Engineer: The target is the sodium ion specific ATP synthase epsilon chain from Thermosediminibacteraceae: MTFRFIMFSPSGSVEHDVTKLILPGLEGDIGVLARHAPEIIALRAGRLKVLGNDFEEYYSVGTGLVKVLPRETTVITEYFKRDGA

The starting nanobody is: QVQLVESGGGLVQAGDSLTLSCAASGRISSVYNMGWFRQHPGKEREFVASISLKSNTKYYADSVKGRFTISRDDVKNMVYLQMNSLKPEDTAVYYCAATDKNAEYNSASEYDYWGQGTQVTVSS

Computed backbone of the complex, before any changes:
């Protein structure tokens, strides 16, 4: 099952339909799947992993906030860059 | 070996919407990213939006977020840019571009294939 992933920074945005996120939360890495209960997560600087049915993508991110909803997760971060490009 | 043809440009009023289309032909099975850049008079091309044909990840420049949407039709080998809430500062020549490598999505130097451009003019 997929959910919408959106990430914003001052330089731009990325959006994607994904199956799982691994987020660098303040208290440790947090996995998010579809139908995850609503939650606000404080984001630490670190590596954010994005998984789909046939792909993986990685981003270096700065500090920020994550709003989790059952069908959509929004990340607001001071910085992001796609790793491996 | 990849040919790109843009269409859909024109003269519109501020606040209007416009859809740009990019038709791709040739060796398109190897294309990794397609996207849109724009060039204002006397300036370098700047990134607008792109889409990965491998993962469907969509990227947007900050100046167009919330107003522009990129999409694709794999059957027709088309990429579209839906431009809403157009402003005079969106006036530019818009270029479709493609690359066959997993490179920086927002760097014009990483794109090897370019269309001829289509003019978008937004009057106040």
């Amino acid at each position: 099952m997929t959910f919408r992933f959106i990430m914003f920074s001052p330089s731009g945005s990325v959006e994607h339909d994904v199956t799982k996120l691994i987020l660098p939360g303040l208290e440790g890495d947090i996995g998010v799947l579809a139908r995850h209960a609503p939650e606000i997560i404080a984001l630490r600087a670190g590596r954010l992993k994005v998984l789909g049915n046939d792909f993986e993508e990685y981003y270096s991110v700065g500090t920020g906030l994550v709003k989790v909803l059952p069908r959509e997760t929004t990340v607001i971060t001071e910085y992001f860059k796609r790793d491996g490009a | 070996q990849v040919q790109l043809v843009e269409s859909g440009g024109g003269l519109v009023q501020a606040g209007d919407s416009l859809t740009l289309s990019c038709a791709a032909s040739g060796r398109i099975s190897s294309v990794y990213n397609m996207g849109w850049f724009r060039q204002h008079p006397g300036k370098e091309r700047e990134f607008v939006a792109s889409i990965s044909l491998k993962s469907n990840t969509k990227y947007y420049a900050d100046s167009v977020k919330g107003r522009f949407t990129i999409s694709r039709d794999d059957v027709k080998n088309m990429v579209y840019l839906q431009m809403n809430s157009l402003k005079p500062e969106d006036t530019a020549v818009y270029y479709c571009a493609a690359t066959d490598k997993n490179a920086e999505y927002n760097s014009a130097s990483e794109y090897d294939y370019w269309g001829q451009g289509t003019q978008v003019t937004v009057s106040s």

Analyst: All structures and binding effects here are computational predictions, with no experimental measurement behind them.

Engineer: Numbering sequentially along each chain, the first round is Tyr59Lys in the binder's CDR2. This tyrosine rests against the target's Val14 and Tyr59 and hydrogen-bonds to the target's Tyr59 and Arg82. What happens?

Analyst: Predicted binding is sharply reduced, and the model cannot place the variant reliably. Lysine removes the ring and hydroxyl, and probably brings an unwelcome positive charge toward Arg82.

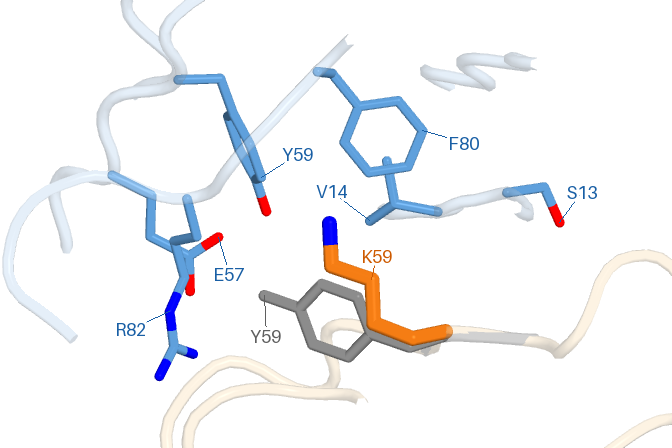
Tyr59Lys is overlaid on the earlier pose near target Val14, Tyr59 and Arg82, with the old side chain gray, the new one orange and target residues blue. In every panel, a dashed line is a polar contact in that particular model; the text follows the consensus of the predictions, so the two can differ.

Engineer: What about Thr57Arg, also in CDR2? The threonine lies against the target's His16 and hydrogen-bonds to both His16 and Glu57.

Analyst: It is predicted to bind worse, with no dependable pose. Arginine could in principle pair with the target's Glu57, but it may be too long for this spot.

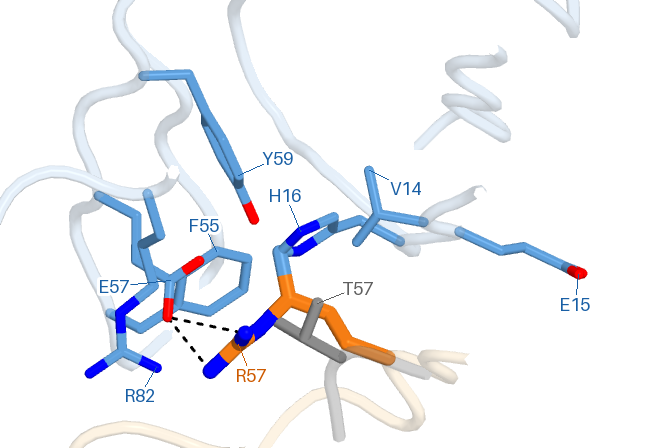
Thr57Arg is shown with target His16, Phe55 and Glu57.

Engineer: And Ser55Gly? This CDR2 serine touches the target's Phe55, hydrogen-bonds to its Glu57, and makes a backbone hydrogen bond to its His16.

Analyst: Computed binding goes down steeply, and the binder's placement becomes uncertain. Glycine has no hydroxyl to offer Glu57, and its flexibility may also loosen the loop.

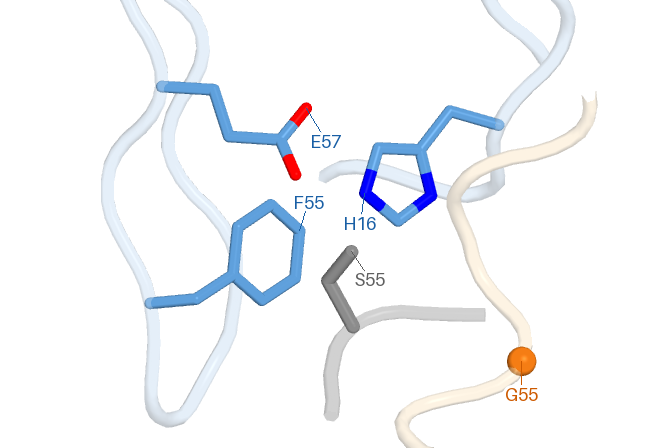
Ser55Gly is overlaid on the earlier pose beside target His16, Phe55 and Glu57.

Engineer: Next is Tyr59Phe, at the binder residue that contacts the target's Val14, Tyr59 and Arg82.

Analyst: The mutation is computed to be unfavorable, though less so than lysine, and the pose is again unresolved. Phenylalanine differs only by the missing hydroxyl, which suggests that the hydrogen bonds matter in addition to the ring.

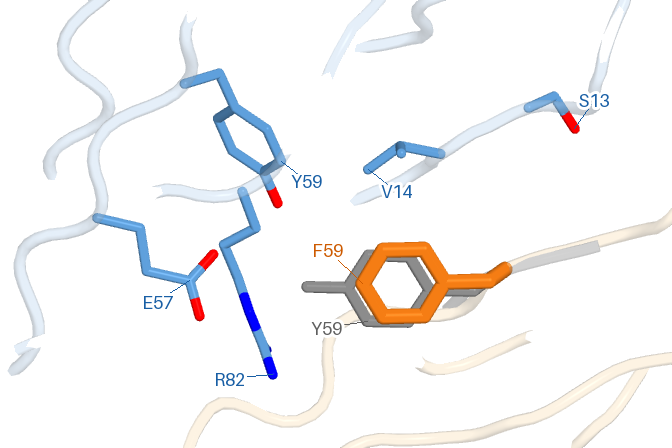
Tyr59Phe appears with target Val14, Tyr59 and Arg82.

Engineer: How does Ser55Glu fare, replacing the serine beside the target's His16, Phe55 and Glu57?

Analyst: Predicted binding is reduced, and no trustworthy arrangement emerges. A small hydroxyl suits the carboxylate of the target's Glu57, whereas a longer, acidic side chain would likely repel it.

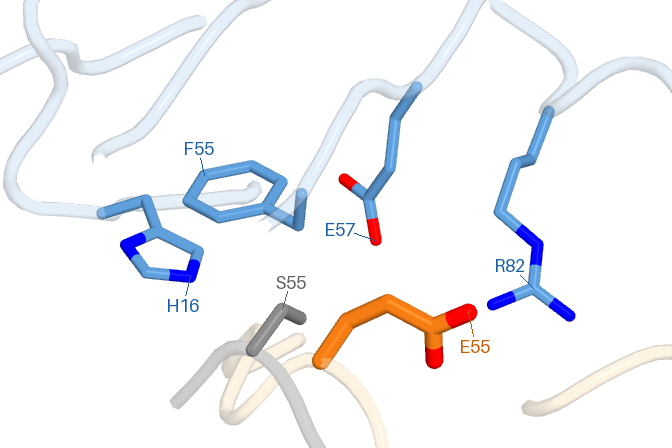
Ser55Glu is shown among target His16, Phe55 and Glu57.

Engineer: What of Tyr59Arg? The binder's tyrosine still lies on the target's Val14 and bonds to the target's Tyr59 and Arg82.

Analyst: It is predicted to be strongly deleterious, leaving the docking in doubt. Arginine has a flat, hydrogen-bonding tip, but like lysine it presumably puts positive charge near Arg82.

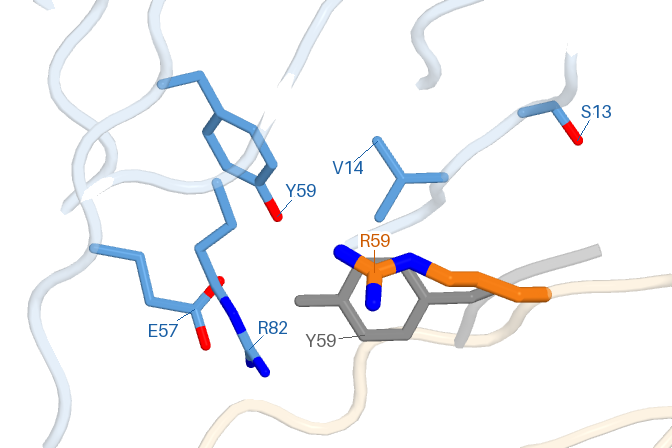
Tyr59Arg is drawn with target Val14, Glu57, Tyr59 and Arg82.

Engineer: Now Lys58Glu in CDR2. The lysine leans on the target's Glu15, and their backbones share a hydrogen bond.

Analyst: The variant is predicted to bind much worse, with no settled pose. Glutamate can make the same backbone bond, so a likelier cause is repulsion between its side chain and Glu15.

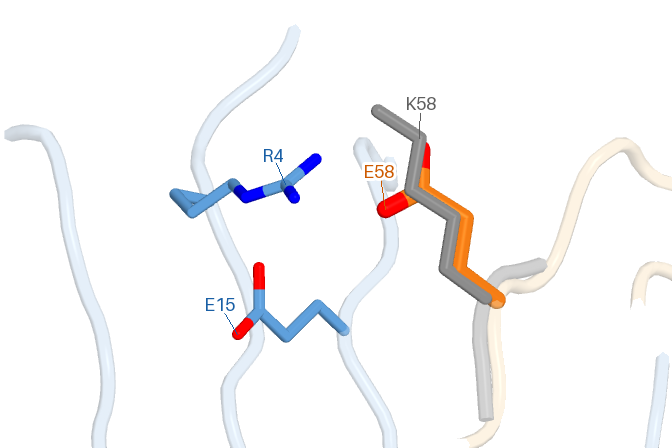
Lys58Glu is shown with target Arg4 and Glu15.

Engineer: And Thr57Ala, at the threonine that touches the target's His16 and hydrogen-bonds to His16 and Glu57?

Analyst: Predicted binding is greatly improved, and this becomes the current lead. Alanine gives up those hydrogen bonds but still sits against His16. In CDR1, the binder's Tyr32 now hydrogen-bonds to the target's Glu57 and rests on its Arg82, while the binder's Asn33 also bonds to Arg82. The binder's Ser55 loses its backbone bond to His16, and Lys58 no longer leans on Glu15. The smaller side chain may let the nanobody settle so that CDR1 reaches the target.

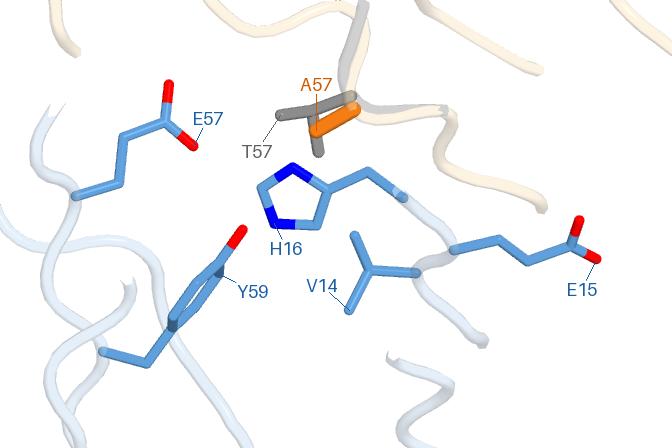
Thr57Ala appears with target Val14, His16 and Glu57.

Engineer: With Ala57 carried forward, what does Tyr59Arg do? The tyrosine has the same target partners, Val14, Tyr59 and Arg82.

Analyst: Computed binding falls far below the current lead. The arginine keeps contact with Val14 and forms a salt bridge with the target's Glu57, but it sits close to the positive Arg82. The tyrosine's hydrogen bonds disappear, along with the new contacts from the binder's Tyr32 and Asn33. The salt bridge apparently cannot make up for the repulsion and these losses.

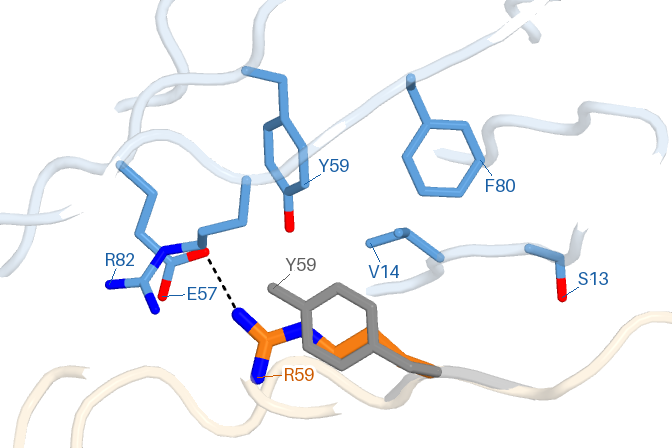
Tyr59Arg is shown near target Val14, Glu57 and Arg82.

Engineer: Then Ser55Met. In the current lead, the serine touches the target's Phe55 and hydrogen-bonds to its Glu57.

Analyst: This is computed to be unfavorable. Methionine lies against both residues but loses the hydrogen bond. The binder's Tyr59 gains contact with the target's Phe80, while Tyr32 and Asn33 in CDR1 let go. The extra bulk may shift the binder away from its better fit.

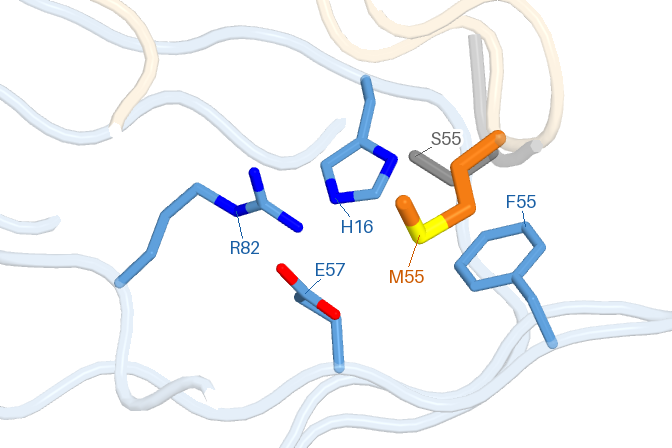
Ser55Met is drawn beside target Phe55 and Glu57.

Engineer: What about Asn33Asp in CDR1, where the asparagine hydrogen-bonds to the target's Arg82?

Analyst: The mutation is predicted to be beneficial, so the current lead now carries Thr57Ala/Asn33Asp. The hydrogen bond becomes a salt bridge with Arg82, although the binder's Tyr105 loses contact with the target's Phe80. Aspartate is nearly the same shape as asparagine, so it probably adds a complementary charge without needing more room.

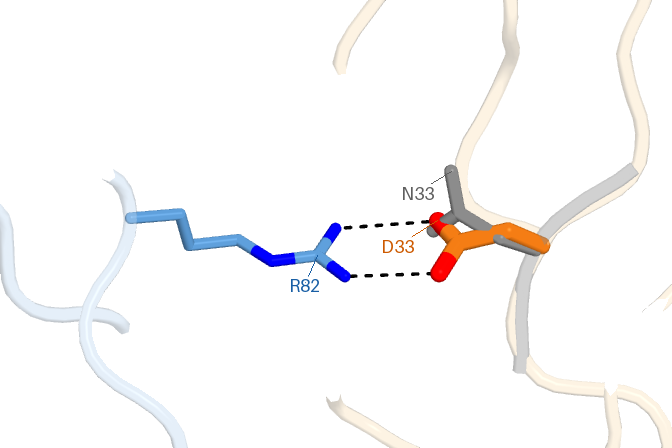
Asn33Asp is shown with target Arg82.

Engineer: Next comes Ala57Asn, at the alanine nestled against the target's His16.

Analyst: Predicted binding is greatly reduced, and the model finds no convincing pose. Threonine, arginine and asparagine all offer hydrogen bonds, yet all trail alanine. That suggests this position favors a small, nonpolar side chain.

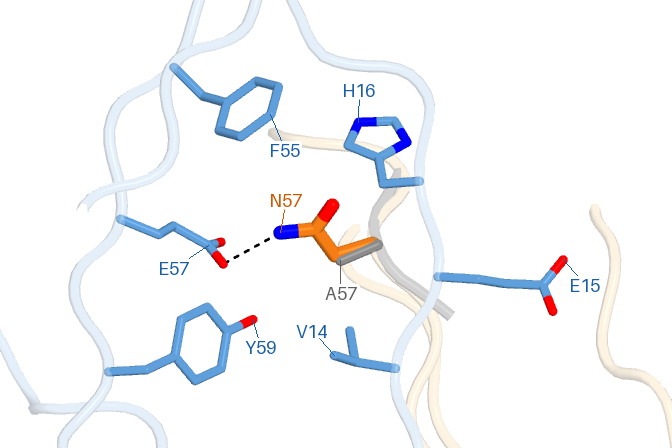
Ala57Asn appears with target His16, Phe55 and Glu57.

Engineer: And Ser55Trp? The serine still contacts the target's Phe55 and bonds to its Glu57.

Analyst: Computed binding goes down by a wide margin. Tryptophan presses on Phe55 and Glu57 and restores the backbone bond to the target's His16, and the binder's Glu104 gains a salt bridge with the target's Lys81. However, the hydrogen bond to Glu57 is gone, the binder's Tyr32 and Asn102 release Arg82, and Asn102 also leaves the target's Gly84. Every replacement for this serine removes the hydroxyl, and one this large probably disturbs the fit around Arg82 too.

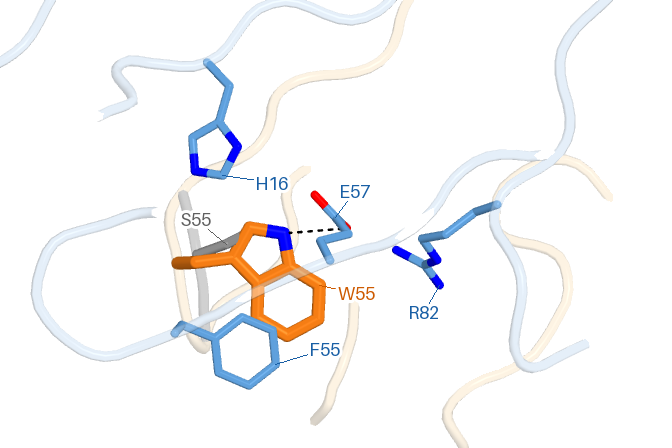
Ser55Trp is shown among target His16, Phe55, Glu57 and Arg82.

Engineer: In CDR3, what does Tyr105Ser do? The tyrosine lies against the target's Arg82.

Analyst: It is predicted to bind worse. Serine makes no lasting contact with the target. The binder's Tyr59 picks up packing against the target's Phe80 and Arg82, but the binder's Tyr32 comes off Arg82 and its Asn102 comes off Gly84. An aromatic ring is a good surface for arginine, and this one may also steady the surrounding loops.

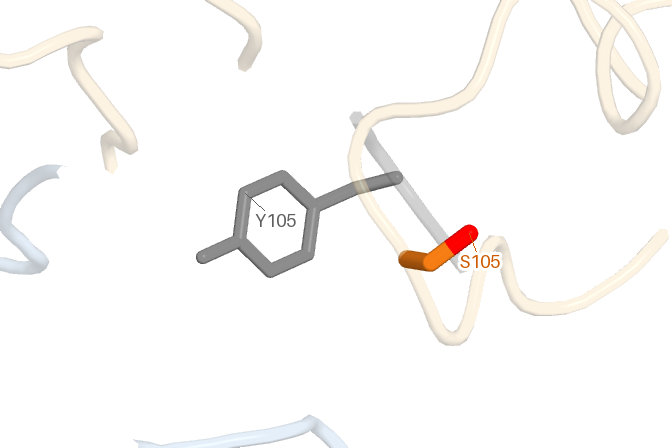
Tyr105Ser is shown with the old binder overlaid on the new pose, and no target residue is near enough to draw.

Engineer: How about Tyr105Glu, replacing that same ring beside the target's Arg82?

Analyst: This is predicted to be deleterious as well. The glutamate instead touches the target's Lys81 and forms a salt bridge with it, while the binder's Asn106 hydrogen-bonds to Arg82. The binder's Tyr59, Tyr32 and Asn102 change contacts just as they do with serine. The shared pattern points to the missing ring as the cost, which the new charge pair does not seem to repay.

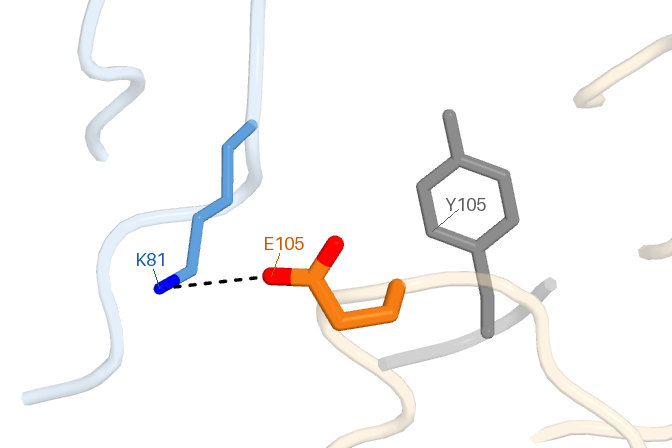
Tyr105Glu appears beside target Lys81, with the old binder overlaid on the new pose.

Engineer: Now Tyr59Asp, at the binder tyrosine that rests on the target's Val14 and Tyr59 and bonds to the latter and to Arg82.

Analyst: It is computed to be highly unfavorable, and the binding geometry is uncertain. Negative charge might suit Arg82, but aspartate is short, cannot replace the ring's packing, and may repel the target's Glu57. With either charge faring poorly, the position seems to need tyrosine's combination of reach, ring and hydroxyl.

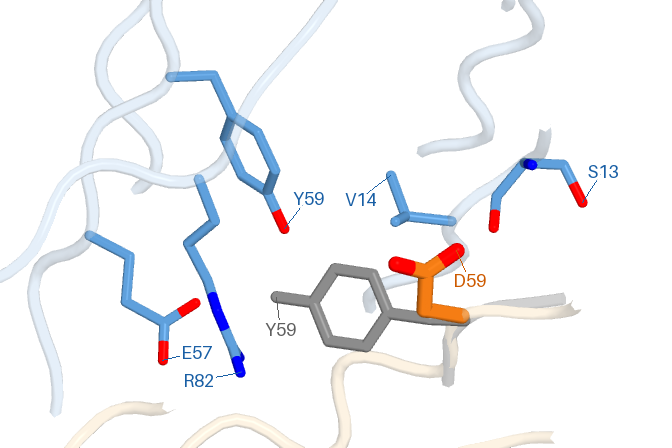
Tyr59Asp is drawn with target Val14, Glu57, Tyr59 and Arg82.

Engineer: And Lys58His? In the current lead, the lysine's contact is its backbone hydrogen bond with the target's Glu15.

Analyst: Predicted binding is essentially unchanged, so the current lead keeps its lysine. Histidine preserves the backbone bond. Taken with the glutamate result, this suggests some freedom in the side chain, provided it is not acidic.

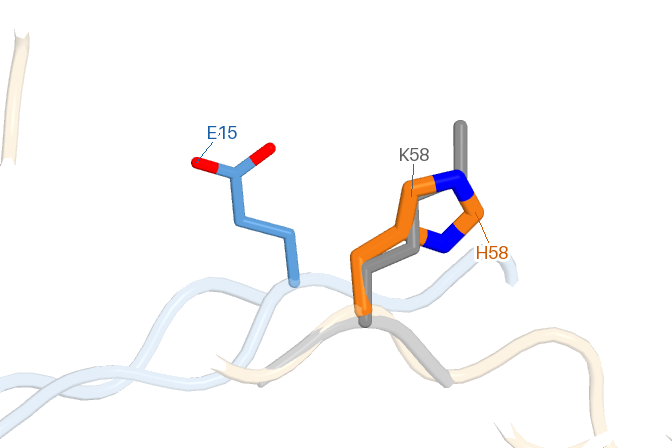
Lys58His is shown beside target Glu15.

Engineer: Which design comes out best overall?

Analyst: The one carrying Asn33Asp/Thr57Ala, which has a confidently modelled interface and is predicted to bind far better than the starting nanobody.

Its sequence is: QVQLVESGGGLVQAGDSLTLSCAASGRISSVYDMGWFRQHPGKEREFVASISLKSNAKYYADSVKGRFTISRDDVKNMVYLQMNSLKPEDTAVYYCAATDKNAEYNSASEYDYWGQGTQVTVSS

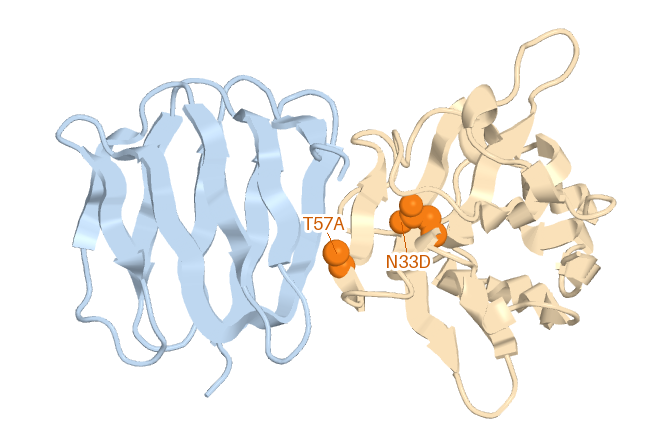
The final complex shows the target in pale blue and the binder in pale orange, with the Asn33Asp/Thr57Ala side chains as orange spheres.

Engineer: So what does this target want from a binder?

Analyst: The predictions favor two linked contact regions. In one, CDR2 and the adjoining framework run along a target strand and its loop. The binder's Lys58, Tyr60 and Asp62 make backbone hydrogen bonds with the target's Glu15, Ser13 and Ser11, and the binder's Lys65 rests on the target's Phe8. Those framework positions are untested, so their side-chain preferences are unknown. Nearby, the binder does best with a small alanine at 57 against the target's His16, and serine at 55 bonding to the target's Glu57.

The other region centers on the target's Arg82. The binder surrounds it with an acidic Asp33, aromatic Tyr32 and Tyr105, and hydrogen bonds from Asn102 and the Ala103 backbone. The binder's Tyr59 joins the two regions and appears to need both its ring and its hydroxyl.

On the binder, the predictions argue against charge at 59, an acid at 58, larger polar residues at 57, glycine or bulk at 55, and losing the ring at 105. They favor a new salt bridge when it preserves the fit around Arg82, as Asp33 does, but not when it costs the contacts already there.